Biochemist: The target is a lysozyme inhibitor LprI-like N-terminal domain-containing protein from Enterobacterales: MKRFLLLSLISFSTFAYENCTSENTAALEQCSYNNYKLEDGTLNYLYQSIIKSFPAIKNEVMHSQRLWLKARDEICAYTPDDGAEYKINQNACLYQQTYERNRELSAIITKEVNRGVKQPMTQPKWDDYIKYHCEFMGKRFSDIECKDRNQFLHSVQ

The starting design is an 85-residue minibinder: DEEVVVNAGVRLFRQKRRGGRVKLTLVLPLSDEAEDRLPEVDPDDVPPDYFAYTREVGDDFDDDEAADFIEEAFRQRNRAAQARQ

Predicted complex (target, then binder):
């Protein structure tokens, strides 16, 4: 684990977030806005990569993106009536909603990659494990993608 | 070595390692010009106008870790692209 700590620390999203700890309201507003803008930039790049990389689902992803953007902006429409720090709360709302959508877009990439891999034979020694484990994951966690994930990880050569 | 090509804007490489481990490398262009040359990129010699993100994974690699890998690669690429401005 120690030799992987550097890669794990680099891959953790902690480098993507600023820690907004100022007592100054203007500084907190700018910090929260910067975090939202970073996440929004990631959203735009993820979205563009998906529609370029997976033309077969382009129309579906475009439509869901438009619906999602509308809902995000409506849900996060804070005003001065919501309090003196409403812009900080608005930026936090926009950040959190955009973070969740980025998780969904990243999952779309994962699923399309798994679907596009010709399903090579898994090595037979993994068959009993995959069957048993994925039955458990489906029952306990409703993980219907367990078999596809494990076929990706345990494919021959 | 197996390449899983994600068309046009990103390339994903999958390389077998010892003990059933897999090395995943995601290559993301840092400019429109680099995007045009993406199909020609060698995963073992990635030019500096690309962002390369690599992770070794084993049989404990789940959907959450896969989403983290993809999302973190894109997030770090976006920061690198902004820094070039």
């Amino acid at each position: 684990m120690k030799r992987f700590l550097l890669l794990s620390l680099i891959s953790f999203s902690t480098f993507a977030y600023e820690n907004c700890t100022s007592e100054n309201t203007a500084a907190l507003e700018q910090c929260s806005y910067n975090n939202y803008k970073l996440e929004d930039g990631t959203l735009n790049y993820l979205y563009q990569s998906i529609i370029k990389s997976f033309p077969a689902i382009k129309n579906e992803v475009m439509h869901s993106q438009r619906l999602w953007l509308k809902a995000r902006d409506e849900i996060c429409a804070y005003t001065p009536d919501d309090g003196a720090e409403y812009k900080i709360n608005q930026n936090a709302c926009l950040y959190q909603q955009t973070y969740e959508r980025n998780r969904e877009l990243s999952a779309i990439i994962t699923k399309e990659v798994n679907r596009g891999v010709k399903q090579p034979m898994t090595q037979p020694k993994w068959d009993d494990y995959i069957k048993y484990h994925c039955e458990f994951m489906g029952k306990r966690f409703s993980d219907i993608e367990c078999k596809d994930r494990n076929q990706f990880l345990h494919s021959v050569q | 070595d197996e390449e899983v090509v994600v068309n046009a804007g990103v390339r994903l490489f999958r390389q077998k390692r010892r003990g059933g481990r897999v090395k995943l490398t995601l290559v993301l262009p840092l400019s429109d010009e680099a995007e045009d040359r993406l199909p020609e990129v060698d995963p073992d010699d990635v030019p500096p106008d690309y962002f390369a993100y690599t992770r070794e994974v084993g049989d404990d690699f789940d959907d959450d870790e896969a989403a983290d890998f993809i999302e973190e690669a894109f997030r770090q690429r976006n920061r690198a692209a902004q820094a070039r401005q």

How does it sit?

Structural biologist: Its second helix lies against the target's helices, with binder Ile70 on target Ser106 and Ile109, and binder Phe74 on target Tyr45, Leu46, Ser49 and Ile109. Salt bridges flank this patch. Every structure and outcome here is computed, not measured in an assay.

Biochemist: The first trial combines p.Phe61Trp, p.Ala66Val and p.Asn78Leu. Does binding improve?

Structural biologist: No, predicted binding declines. Originally, binder Phe61 rests on target Leu153, Ala66 grazes target Thr110, and Asn78 meets target Gly41. The variant cannot be placed reliably, so I can't blame any one swap.

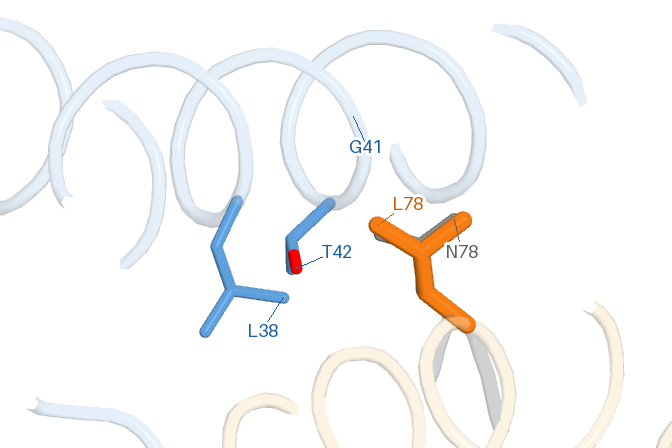
The p.Asn78Leu swap laid onto the earlier pose, with the old side chain gray, the new one orange, and target Leu38, Gly41 and Thr42 blue. Only one of the repeated predictions is pictured each time, with dashes for its possible hydrogen bonds; only those that persist from model to model count as bonds in the text.

Biochemist: What does p.Asn7His do to binding?

Structural biologist: Nothing, by prediction. Binder Asn7 lies against target Ser53, whereas histidine only brushes target Phe54 and Val113 in a shifted pose. The starting design stays.

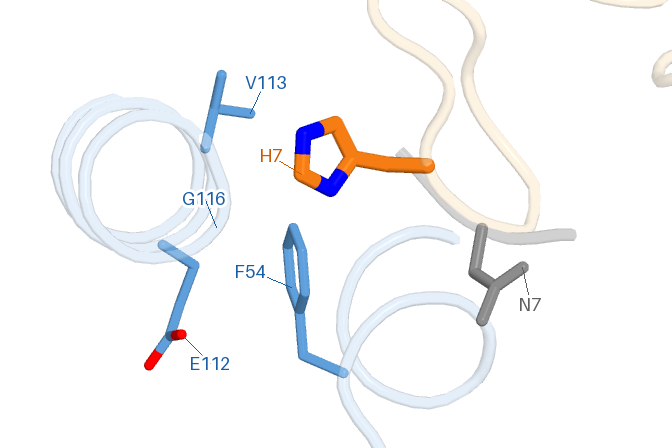
The p.Asn7His swap, with the old binder laid onto the new pose, near target Phe54, Glu112, Val113 and Gly116.

Biochemist: Would p.Val10Phe mature affinity?

Structural biologist: Yes, predicted affinity rises. In this binder loop, valine hardly reaches target Ser53, while phenylalanine nestles against target Ser53, Ile109 and Val113. The larger ring probably covers hydrophobic surface that valine leaves open. The swap is kept.

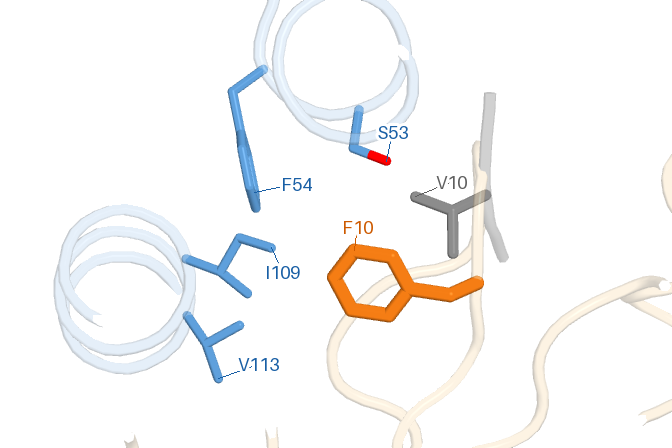
The p.Val10Phe swap beside target Ser53, Phe54, Ile109 and Val113.

Biochemist: Does p.Arg79Asp improve on the best design so far?

Structural biologist: No, predicted binding falls sharply. Binder Arg79 reaches from the second helix to target Phe15 and Ala16, and with aspartate no dependable pose emerges. Lost reach or reversed charge could be responsible.

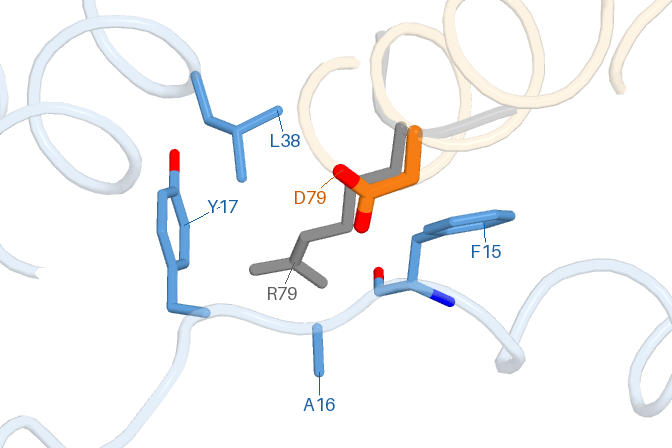
The p.Arg79Asp swap laid onto the earlier pose, near target Phe15, Ala16, Tyr17 and Leu38.

Biochemist: How would you sum up p.Glu71Gln?

Structural biologist: Improvement, predicted to be large. Binder Glu71, midway along that helix, leans on target Arg103. Glutamine contacts target Tyr99, Asn102 and Arg103 and hydrogen-bonds to Tyr99's backbone, while its own backbone bonds to target Ser106. Binder Asp64 also gains a salt bridge to target Arg103. An amide can donate a hydrogen bond where a carboxylate cannot, which may explain the gain. It carries forward.

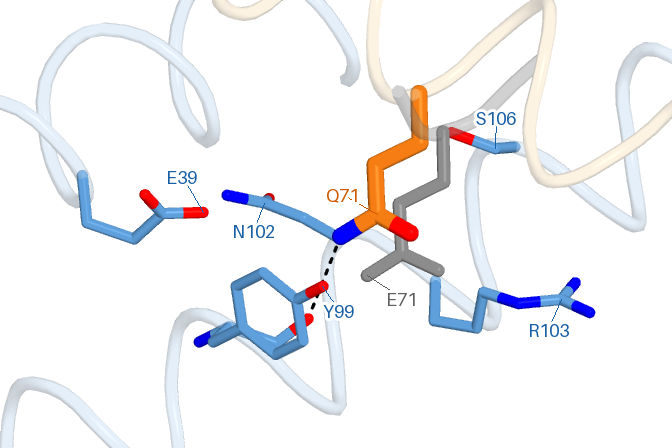
The p.Glu71Gln swap among target Glu39, Tyr99, Asn102, Arg103 and Ser106.

Biochemist: Are p.Gly9Ala, p.Ala66Phe and p.Asn78Thr together affinity-maturing?

Structural biologist: Yes, modelled affinity increases, and all three are kept. Binder Gly9 only skims the surface, whereas alanine sits against target Ser49 and Lys52, its backbone bonding to target Ser53. Binder position 66 touches target Thr110 either way. Binder Thr78 retains asparagine's hydrogen bond to target Thr42 but trades a bond to target Leu38's backbone for packing against that residue. Closer packing may help, though the credit can't be divided.

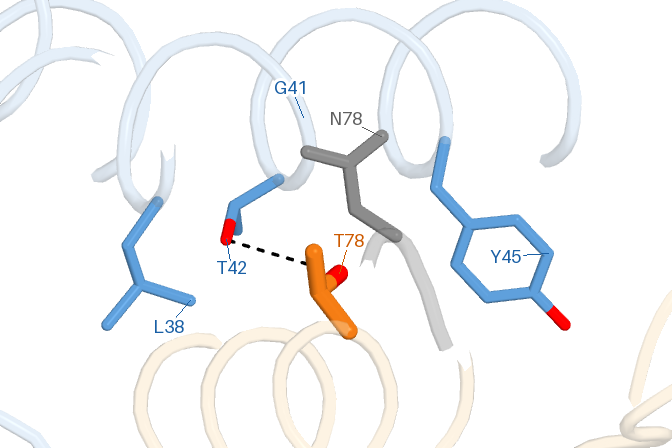
The p.Asn78Thr swap beside target Leu38, Gly41, Thr42 and Tyr45.

Biochemist: Does p.Arg14Ile bind better than that design?

Structural biologist: No, predicted binding is on a par. Arg14, on the binder's second strand, hydrogen-bonds to target Asn114 and lies against target Phe152. Isoleucine makes no lasting contact, so those interactions seem dispensable.

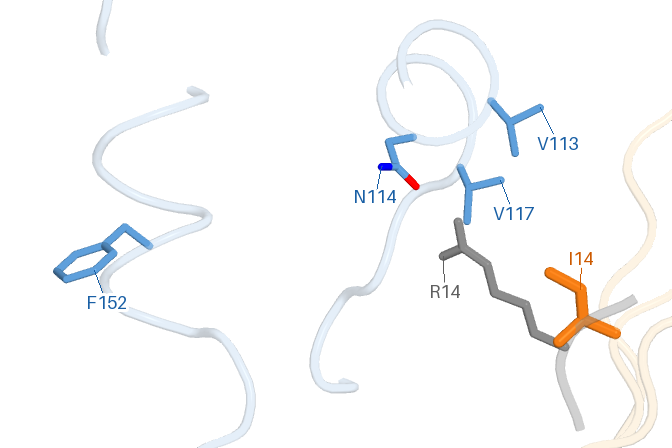
The p.Arg14Ile swap near target Val113, Asn114, Val117 and Phe152.

Biochemist: Briefly, what is the consequence of p.Arg77His?

Structural biologist: None is predicted. Both side chains rest on target Tyr45, so histidine's ring apparently stands in for arginine.

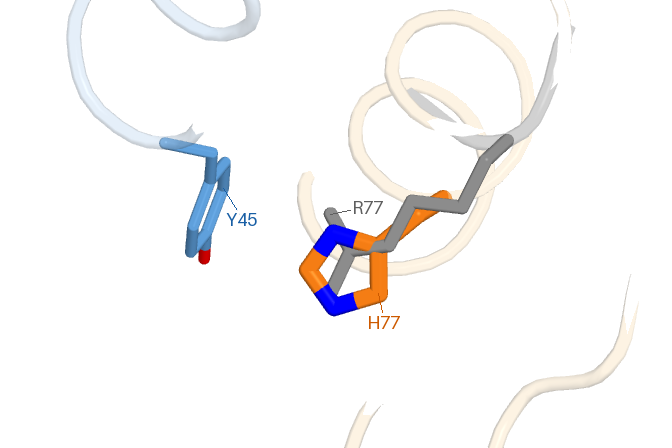
The p.Arg77His swap beside target Tyr45.

Biochemist: Would a trial of p.Val6Phe, p.Ile70Gln and p.Arg77Asn mature affinity?

Structural biologist: No, it erodes predicted affinity. Binder Phe6 reaches target Ser53, Phe54 and Val113, where valine has no stable contact. Binder Gln70 keeps target Ile109 and hydrogen-bonds to target Thr110 but leaves target Ser106, and binder Asn77 scarcely meets target Tyr45. Binder Asp64 also loses its salt bridge. A polar group in the hydrophobic patch may be costly, but no swap is isolated.

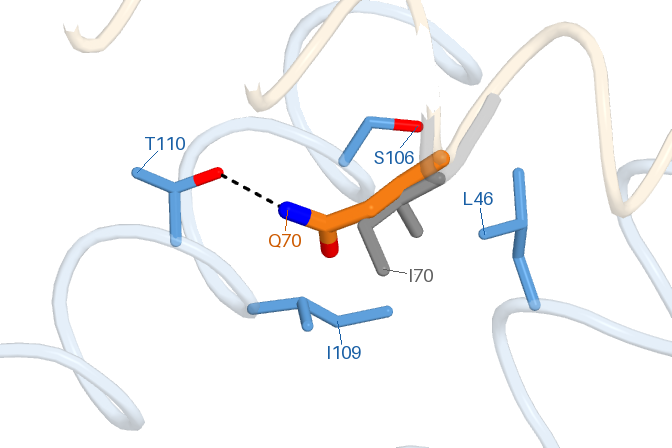
The p.Ile70Gln swap among target Leu46, Ser106, Ile109 and Thr110.

Biochemist: Is binding better with p.Ala81Val?

Structural biologist: No, it is predicted to be comparable. Near the end of the binder's second helix, neither side chain touches the target consistently.

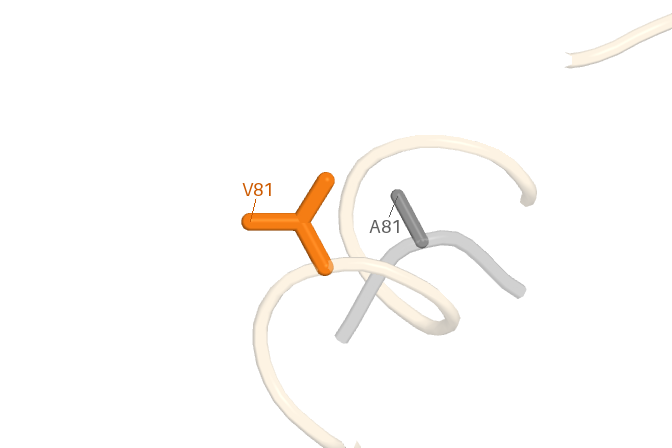
The p.Ala81Val swap, with no target residue close enough to draw.

Biochemist: A verdict on p.Arg75Met?

Structural biologist: Neutral, as modelled. Binder Arg75 forms a salt bridge with target Glu39, bonds to target Ala16's backbone and touches target Leu38. Methionine keeps only the Leu38 contact, suggesting that the polar interactions bring little net benefit.

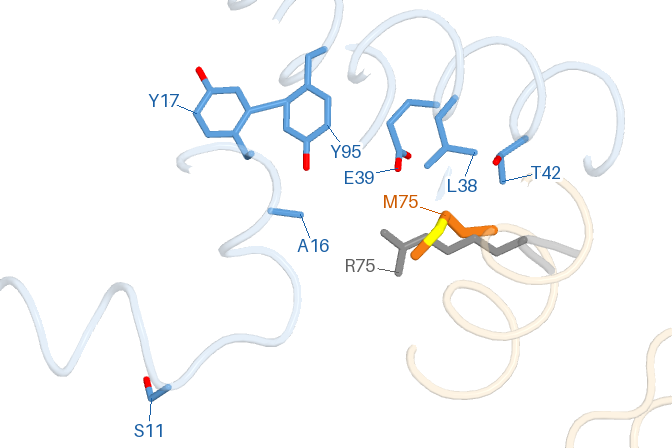
The p.Arg75Met swap near target Ser11, Ala16, Tyr17, Leu38, Glu39, Thr42 and Tyr95.

Biochemist: Does p.Phe13Lys count as affinity-maturing?

Structural biologist: No, computed affinity stays flat. Neither residue at this position on the binder's second strand holds a target contact, which probably explains the tolerance.

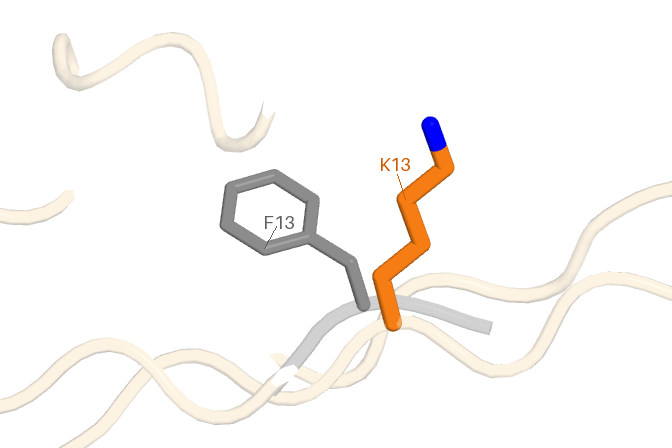
The p.Phe13Lys swap, with no target residue near enough to show.

Biochemist: Does p.Arg79Lys beat the best design so far?

Structural biologist: No, predicted binding is similar. Binder Arg79 now bonds to target Phe15's backbone and lies against target Leu38, while lysine merely brushes Leu38. Given the aspartate result, a long, positive side chain may matter more than those particular contacts.

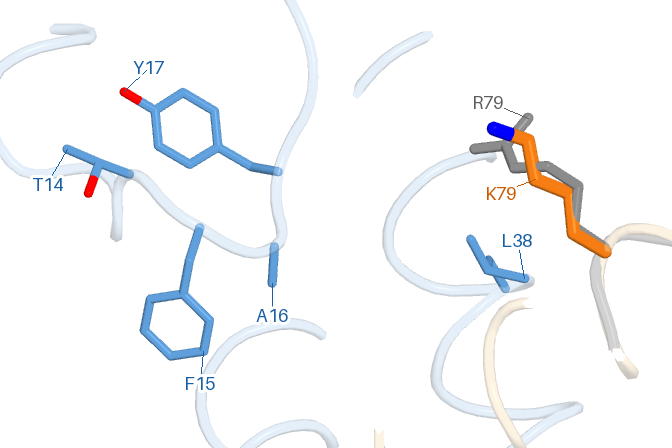
The p.Arg79Lys swap near target Thr14, Phe15, Ala16, Tyr17 and Leu38.

Biochemist: What is the short verdict on p.Gln71Asp?

Structural biologist: A predicted decline. Aspartate still touches target Arg103 but gives up glutamine's contacts with target Tyr99, Asn102 and Ser106. Binder Asp64's salt bridge goes too. Both acids trail glutamine, so this site seems to prefer the neutral amide despite the nearby arginine.

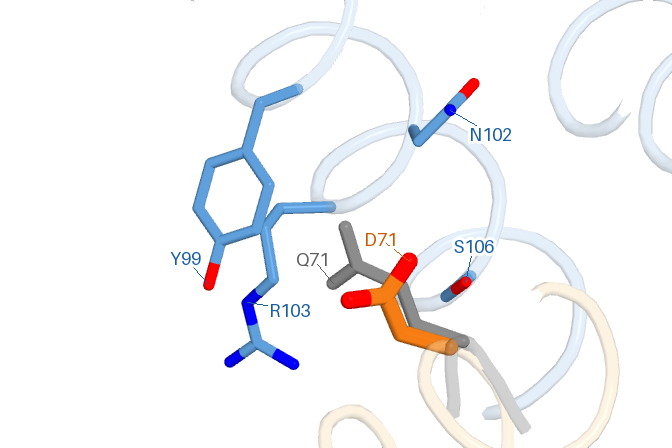
The p.Gln71Asp swap among target Tyr99, Asn102, Arg103 and Ser106.

Biochemist: Would combining p.Ile70Phe, p.Gln76Arg and p.Thr78Asn mature affinity?

Structural biologist: No, expected affinity drops. Binder Phe70 keeps target Ile109 but exchanges target Ser106 for Thr110. Binder Arg76 loses glutamine's faint touch on target Phe15. Binder Asn78 regains the bond to target Leu38's backbone but lacks threonine's bond to target Thr42. Any of these might contribute.

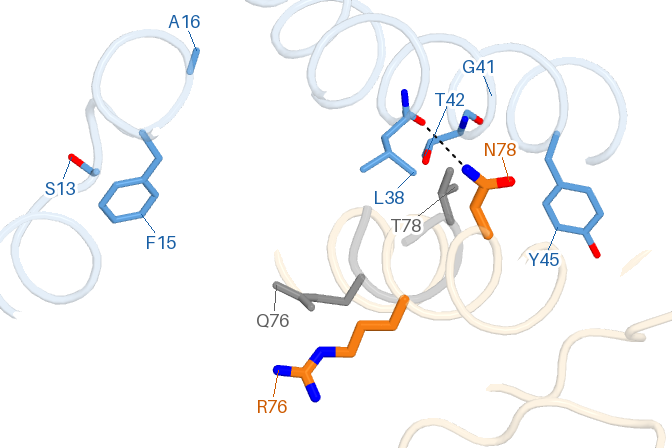
The p.Thr78Asn and p.Gln76Arg swaps near target Ser13, Phe15, Ala16, Leu38, Gly41, Thr42 and Tyr45.

Biochemist: Does p.Arg77Phe improve binding?

Structural biologist: No, predicted binding is about level, although the pose shifts. Like arginine and histidine, phenylalanine lies against target Tyr45, which seems to accept various flat groups.

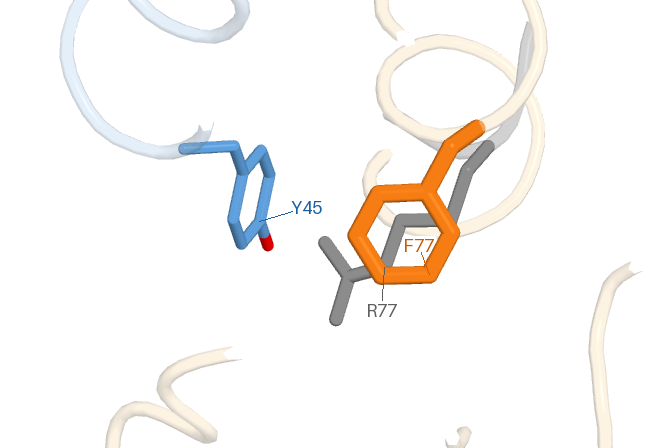
The p.Arg77Phe swap beside target Tyr45.

Biochemist: Which design is best overall?

Structural biologist: The one carrying p.Gly9Ala, p.Val10Phe, p.Ala66Phe, p.Glu71Gln and p.Asn78Thr. It is predicted to bind far better than the start, with a confidently modelled interface.

Its sequence is: DEEVVVNAAFRLFRQKRRGGRVKLTLVLPLSDEAEDRLPEVDPDDVPPDYFAYTREVGDDFDDDEFADFIQEAFRQRTRAAQARQ

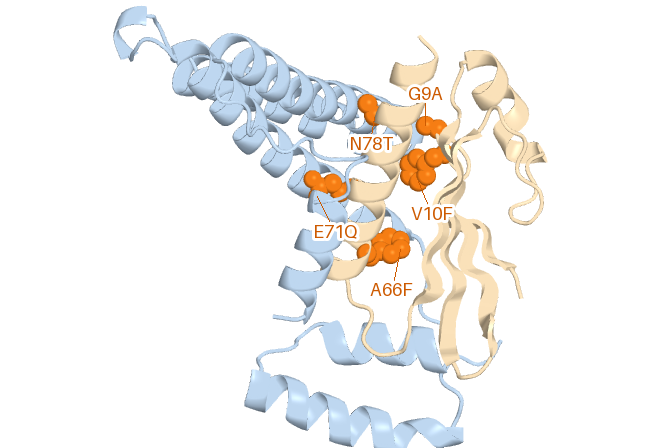
The final complex, with the target pale blue, the binder pale orange, and side chains that differ from the start as orange spheres.

Biochemist: So what does this target want from a binder?

Structural biologist: The predictions favor a helix that sets hydrophobic Ile70 and Phe74 around target Ile109, joined by a large aromatic side chain at binder loop position 10. Phe74's role is inferred from contacts alone. The strongest single gain comes from glutamine at binder position 71, bonding to target Tyr99's backbone. Binder Ala9, Phe66 and Thr78 are favored as a set.

Around that core, binder Asp64 and Asp68 pair with target Arg103, and binder position 79 suits arginine or lysine. Binder positions 7, 13, 14, 75, 77 and 81 tolerate the single swaps tried, without benefit. The predictions argue against acids at 71 and aspartate at 79. More tentatively, they favor keeping Ile70, since both variants replacing it fare worse, though each carries other swaps.